Designing a minibinder for a Planctomycetaceae thioesterase family protein

The target was a thioesterase family protein from a Planctomycetaceae bacterium.

Target sequence: MDLPKIGTSHETTFIVEPQHAIPFPDLPPVLATPWIVWHLEATAYYMLQPTLPEGHITVGTHIELDHLAPALVGADISCRCKVVNVDGNVITLHVEALEGSETLSKGLHKRHVVDVIRFARRLEGKILTDSGPVTPLPPTKDEADT

Starting binder sequence: LKKPKFVDVAFALEGEGPFNPLRVKLKDDADVQAWIRFFQQLLAKTDSPLEKRVYRRNIRALRAV

Folding the sequences together gives this model.
């Protein structure tokens, strides 16, 4: 199994668009955390993909971020990830989002290397046995409030 | 939000899949609303019936917190 070396890193950038920001009446629109997560996951996914054996991908299983500063619409955001541990098929990454030299968010992200076909079959099995929506997540008691 | 909670959500980076299951820690009501808005945006942009079902379920789970 060819896995990335500890210290492997990657950086992508994006410009904060209005649709990525929280529209508050009394505040300027600020970059929403889920979009930071999306860009950090994408940065890690595409960094790791060429390093994997044929027929494999990574899937995110954990992300934990400290939110240190906001960013406004129009900000140029750098997303950085670095492999800090590899344990079997589990890859742990340090992730951060920055504006210039200012750290906006930083934390840890874990991804698992999975066989695409086997993973897809497992999801398909859950969909068929649940008899409900084709989501990977079954309904919970909390849905009774809708 | 009364206390921190976890919710299991999923989204696809590449169209109709594979879906990344993710456990998200929700620290306060602002987190809940930010994630609901995020999935509403994904729901609005996708033509995939499978993605729509996943994102609607995510939103329901978040609203039930």
């Amino acid at each position: 199994m060819d896995l990335p070396k500890i210290g492997t890193s990657h950086e992508t950038t994006f410009i904060v668009e209005p649709q990525h920001a929280i529209p508050f009446p009394d505040l300027p629109p600020v970059l929403a955390t889920p979009w930071i997560v999306w860009h950090l996951e994408a940065t890690a996914y595409y960094m790791l993909q060429p390093t994997l054996p044929e027929g494999h991908i990574t899937v995110g299983t954990h992300i934990e971020l400290d939110h240190l500063a906001p960013a406004l619409v129009g900000a140029d955001i750098s997303c950085r990830c670095k492999v800090v541990n590899v344990d079997g098929n589990v890859i742990t990454l340090h992730v951060e989002a920055l504006e210039g030299s200012e750290t906006l968010s930083k934390g840890l992200h874990k991804r698992h290397v999975v066989d695409v076909i086997r993973f897809a079959r497992r999801l398909e099995g859950k969909i068929l046995t649940d008899s409900g929506p084709v989501t990977p997540l079954p309904p919970t008691k909390d849905e009774a409030d809708t | 939000l009364k206390k921190p909670k976890f919710v299991d959500v999923a989204f696809a980076l590449e169209g109709e899949g594979p879906f990344n299951p993710l456990r998200v820690k929700l620290k306060d009501d602002a987190d809940v609303q930010a994630w609901i808005r995020f999935f509403q945006q994904l729901l609005a942009k996708t033509d995939s019936p499978l993605e729509k079902r996943v994102y609607r379920r995510n939103i329901r789970a978040l609203r039930a917190v």

All structures and binding effects described here were predicted by computation, and none was measured.

1. For binding to the target, P21G+F38Y was predicted to be strongly detrimental. In the parent sequence, initially the starting binder, loop residue P21 lay against target F119, and F38 in the first helix nestled among target P34, W35 and W38. The variant could not be placed reliably. Glycine may have loosened the loop, or the tyrosine hydroxyl may have suited the nonpolar patch poorly.

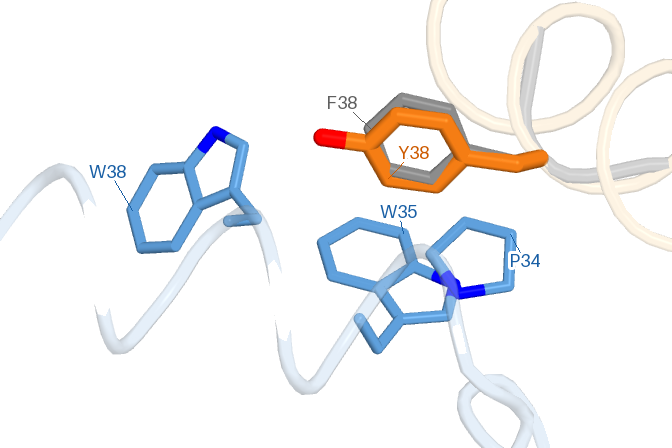
F38Y is overlaid on the parent pose near target P34, W35 and W38, with the old side chain gray, the new one orange and target residues blue. The close-ups each come from a single predicted structure, whose polar contacts are dashed; the description keeps to bonds found in a majority of the models.

2. For the A10G+F38E+R53Y variant, predicted affinity declined sharply. Binder A10 and R53 had made no consistent contact, and the variant's position on the target was uncertain. A likely cost was putting a charged carboxylate where the F38 ring had met the target's proline and tryptophans, although that replacement was not tested alone.

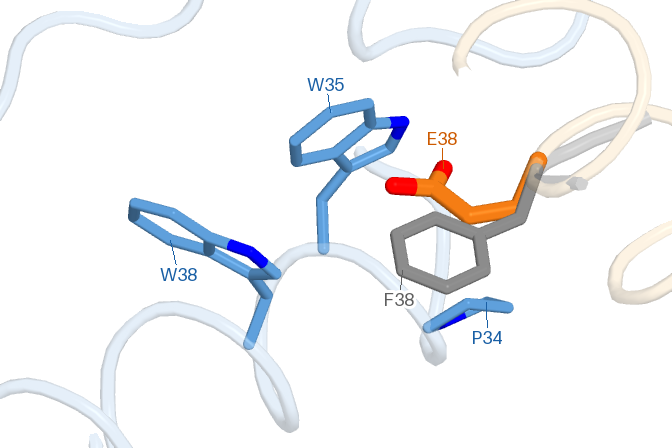
F38E is overlaid on the parent pose beside target P34, W35 and W38.

3. A10S+L22V+L50I left modelled binding about unchanged. On the binder's second strand, L22 had rested against target G60, H62 and I63, whereas the shorter valine only grazed target E41 and I63 in a shifted pose. Binder S10 made no lasting contact, and I50 brushed target I127. The parent sequence was kept.

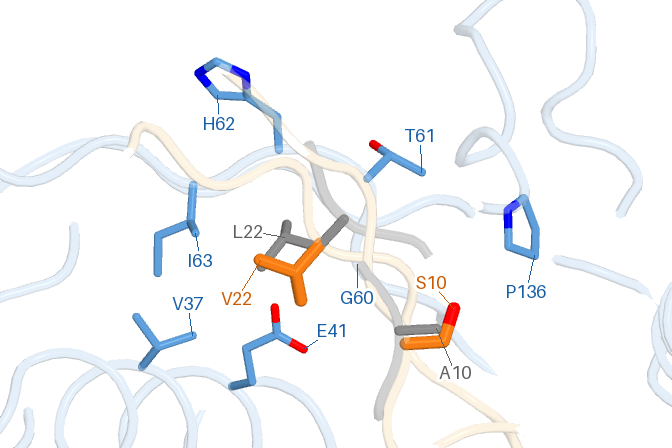
L22V and A10S are shown with target V37, E41, G60 to I63 and P136.

4. The N20P form of the binder was predicted to grip the target less tightly. Binder loop residue N20 had lightly touched target E41, T58, V59, G60 and R111, and the variant had no dependable pose. Proline lacks both the side-chain amide and the backbone NH of asparagine, so lost hydrogen-bonding capacity or a constrained loop could have been responsible.

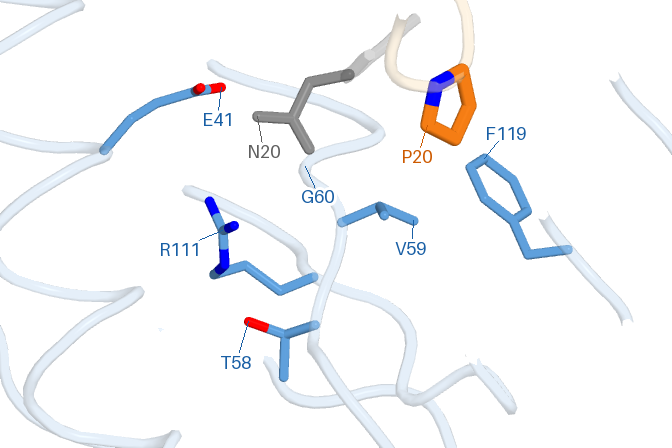
N20P is overlaid on the parent pose near target E41, T58 to G60, R111 and F119.

5. D8I+A34R+R57Y was predicted to make the binder less potent than the parent sequence. Binder D8 had only skimmed target L137 and R57 had no regular partner, but A34 in the first helix sat against target P34. No convincing arrangement emerged for the variant. Arginine may have been too bulky for alanine's place, though the other replacements could also have contributed.

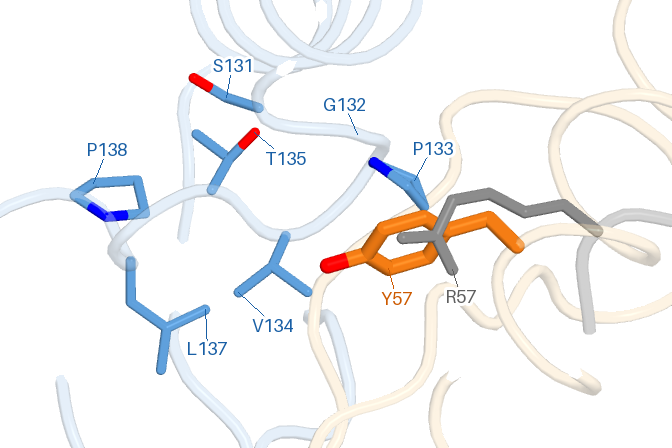
R57Y is shown with target S131 to T135, L137 and P138.

6. The E14M+L22Q+R60F variant was predicted to bind about as strongly as the parent sequence. Binder M14 traded the glutamate's hydrogen bond to target Y46 for packing against it. Binder Q22 stayed alongside target G60 to H62 and hydrogen-bonded to target E41 and H109, while F60 found no steady partner. The pose shifted and added contacts, including a backbone hydrogen bond from binder R23 to target I63, but these brought no net gain and the replacements were dropped.

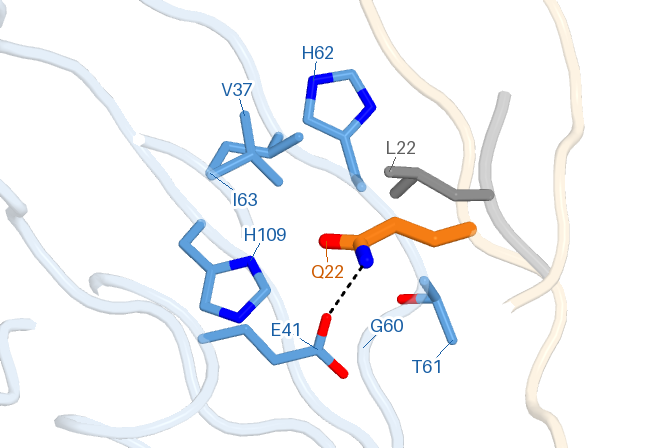
L22Q is shown with target V37, E41, G60 to I63 and H109.

7. For binding to the target, P21R+F38H+L42V was computed to be highly detrimental. Binder P21 had contacted target F119, while F38 and L42 had both leaned on target W35. The variant could not be positioned with confidence. A more polar ring at 38 and a shorter side chain at 42 plausibly weakened the helix's hydrophobic face, but the loop arginine's effect could not be separated.

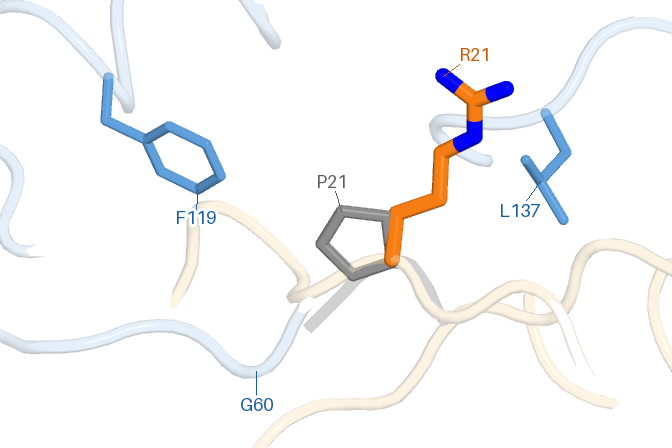
P21R is overlaid on the parent pose near target G60, F119 and L137.

8. For the R23Y+F38S variant, predicted affinity held roughly steady. The pose, however, was different. Binder S38 left the patch around target W35 and hydrogen-bonded to target N85, while Y23 made a backbone hydrogen bond to target E64, where arginine had only grazed target T61. This result therefore did not show that serine could replace phenylalanine in the original site. The parent sequence remained.

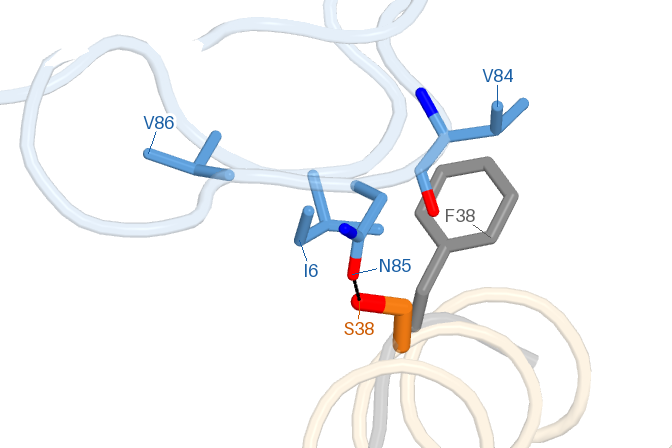
F38S is shown near target I6, V84, N85 and V86, with the old binder laid onto the new pose.

9. R60N left predicted binding essentially unchanged. This position in the binder's second helix had no stable target contact as either arginine or asparagine. Although the pose shifted, the positive charge appeared dispensable, and the replacement was not adopted.

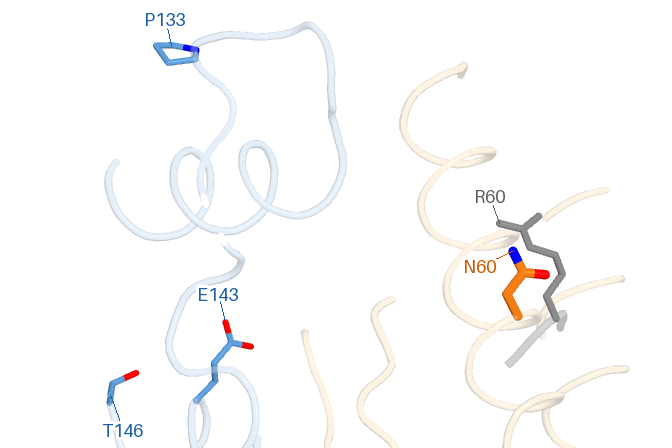
R60N is shown with target P133, E143 and T146.

10. The L13F+P18V+F38K form was predicted to grip the target far less tightly. In the binder's loop, L13 had fitted against target W38, A42 and Y45, and P18 against target I57. No reliable complex was obtained for the variant. Lysine at 38 probably suited the target's tryptophans poorly, and a larger residue at 13 may have added crowding, but neither was isolated.

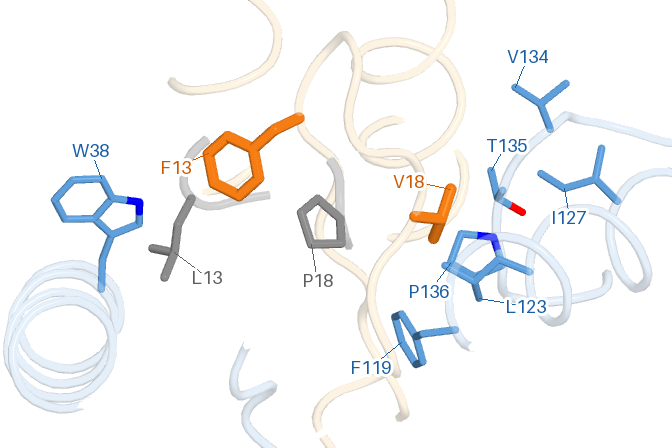
L13F and P18V are overlaid on the parent pose near target W38, F119, L123, I127 and V134 to P136.

11. F38E+R53K+A64L was expected to render the binder much less potent, and its placement was again uncertain. Binder R53 and A64, both in the second helix, had lacked steady contacts. Glutamate at 38 had now accompanied a large loss with different companion replacements, strengthening the inference that the target's P34, W35 and W38 patch disfavored a carboxylate.

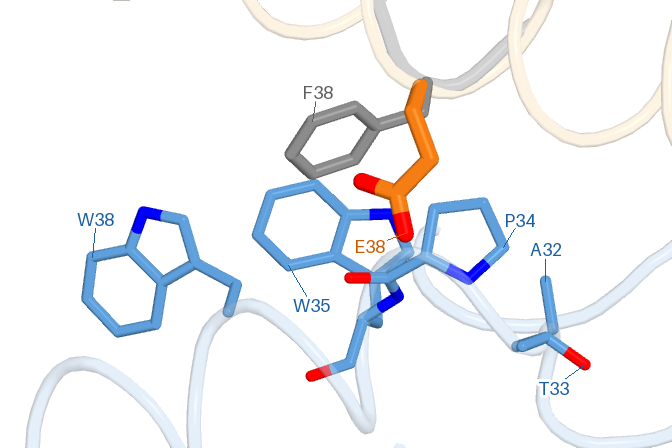
F38E is overlaid on the parent pose near target A32 to W35 and W38.

12. The W35E+Q41L variant was predicted to bind far less strongly. The binder's own W35 had covered target P34 and V37, and binder Q41 had hydrogen-bonded to the target's Q19 backbone and W35 side chain. The variant had no trustworthy pose. Either replacement could explain this, since one put charge on a nonpolar surface and the other removed a hydrogen-bonding amide.

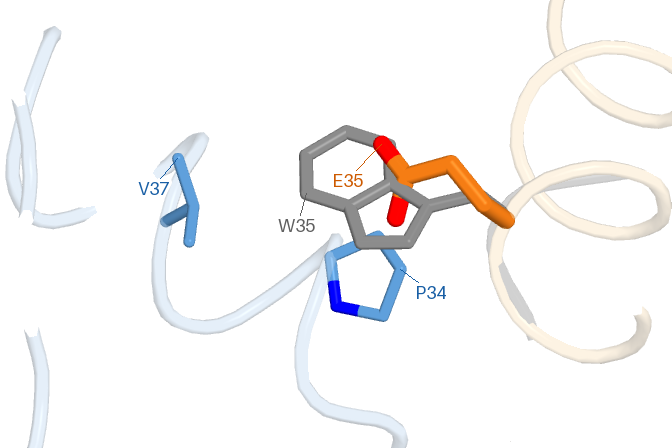
W35E is overlaid on the parent pose beside target P34 and V37.

13. For binding to the target, V54A was predicted to be strongly beneficial. Valine in the binder's second helix had made no consistent contact, whereas alanine settled against target I127. Binder F19 gained contact with target L123, and binder L13 and L22 with target E41, although L13 lost target A42. The smaller side chain probably let the helix approach more closely, and alanine also favors helical structure. This design became the parent sequence.

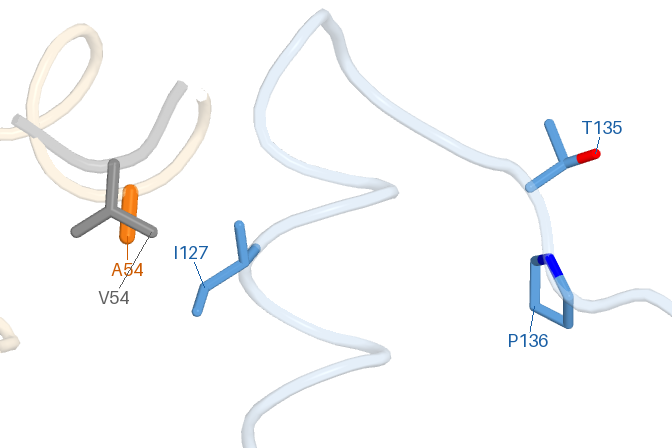
V54A is shown with target I127, T135 and P136.

14. For the A12K+N20T variant, computed affinity declined. In the new parent sequence, binder N20 hydrogen-bonded to target E41, R111 and the G60 backbone, but threonine merely lay against target V59. Binder K12 grazed target W38 just as alanine had. Despite some added packing elsewhere, binder F38 also lost target W38. The missing asparagine hydrogen bonds were a plausible cause, though not an isolated one, and the design was set aside.

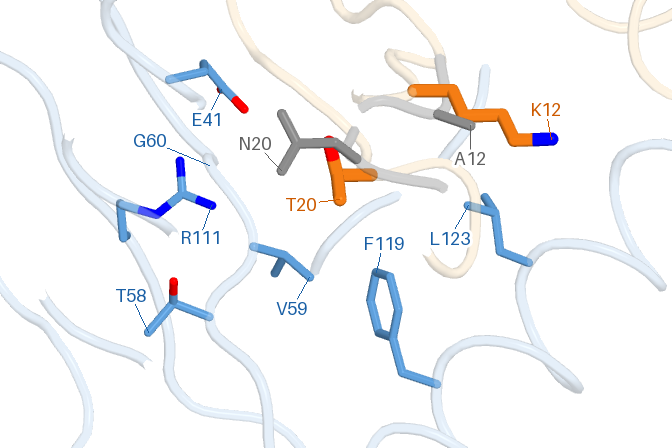
N20T and A12K are shown with target E41, T58 to G60, R111, F119 and L123.

15. E16Q+P18V+P21N greatly strengthened predicted binding. In the binder's loop, Q16 reached target Y45, where glutamate had had no steady partner, and V18 kept target I57 while adding F119. Binder N21 gave up proline's contacts with target V59 and F119 and made a backbone-to-backbone hydrogen bond with target G60, perhaps using the NH that proline lacks. Binder N20 lost its bonds to target G60 and R111, so these were apparently not essential, and binder L13 exchanged target Y45 for A42. The gain belonged to the combination, which became the parent sequence.

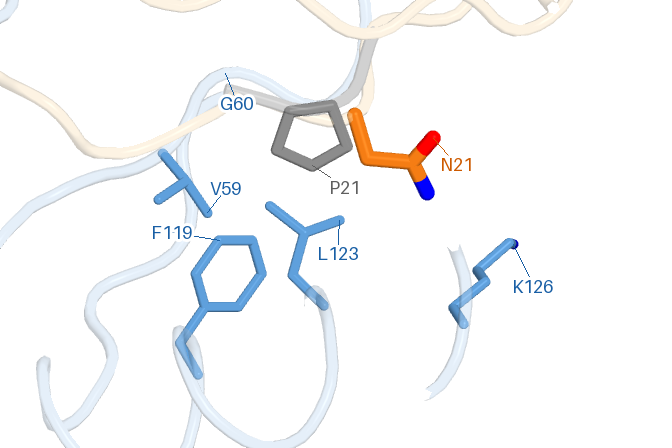
P21N is shown with target V59, G60, F119, L123 and K126.

16. The E14D+V24I form was predicted to grip the target more tightly. Binder residue 14 lay against target W38 both before and after, and residue 24 on the second strand still only brushed target I63. The contacts did not explain the improvement. Both replacements entered the parent sequence.

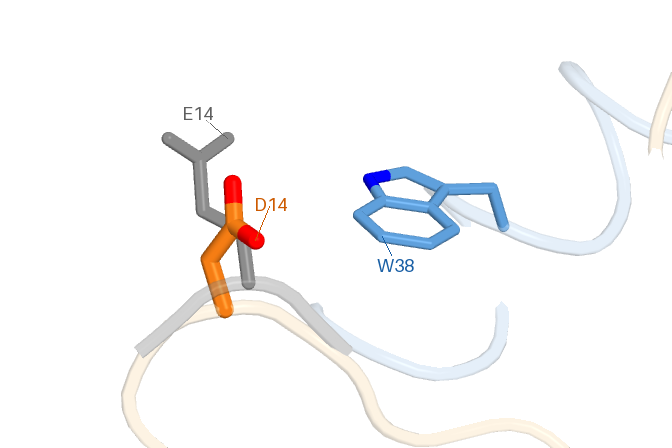
E14D is shown beside target W38.

17. A12G was predicted to make the binder much less potent than the parent sequence. Either residue only skimmed target W38, but with glycine, binder L13 lost target W38 and binder F19 lost target L123 and I127. New contacts from binder F6 and F11 did not compensate. Glycine's flexibility probably unsettled the loop that presented these side chains, and alanine was retained.

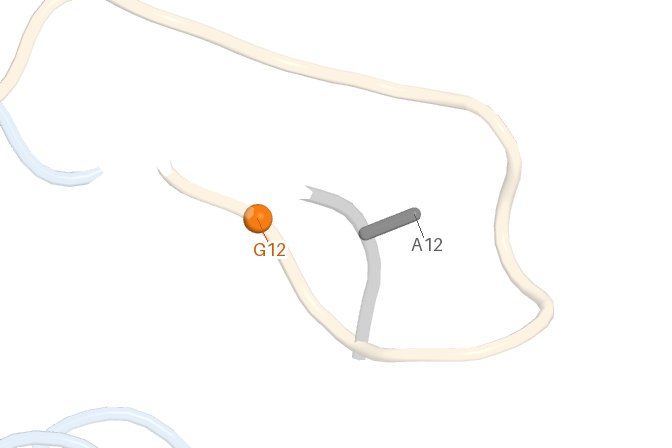
A12G is shown with no target residue close enough to be drawn.

The best design overall was design 16, which carried V54A+E16Q+P18V+P21N+E14D+V24I. It was predicted to bind far better than the starting binder, with a confidently modelled interface.

Final binder sequence: LKKPKFVDVAFALDGQGVFNNLRIKLKDDADVQAWIRFFQQLLAKTDSPLEKRAYRRNIRALRAV

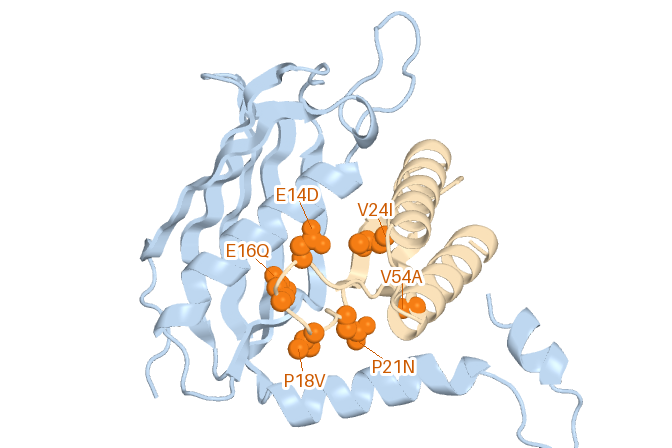
The whole final complex is shown with the target pale blue, the binder pale orange and the side chains that differ from the start as orange spheres.

The predictions favored covering the target's P34, W35, V37 and W38 patch with nonpolar residues: aromatic F11, W35 and F38, aliphatic L13 and L42, and small A34. Binder Q41 supplied an amide for hydrogen bonds to target W35 and the Q19 backbone. Along the target's G60 to I63 strand, the preferred design used backbone hydrogen bonds from binder N21 and R23, with L22 packed alongside, although position 22 tolerated valine or glutamine in shifted poses. Nearby, binder N20 hydrogen-bonded to target E41, and binder K25 formed a salt bridge with target E64.

Around target I57, F119, L123 and I127, the predictions favored hydrophobic binder residues V18, F19 and L50, together with a small alanine at 54. Binder R53 lay against target I127 and L128, and binder R57 paired with target D130 despite the like charge of target K126. The replacements to avoid were glycine at binder position 12 and proline at 20. On the less direct evidence of combined replacements, the predictions also argued against charge at binder positions 34, 35 and 38, polar substitutes for F38, and giving up the amides of N20 and Q41.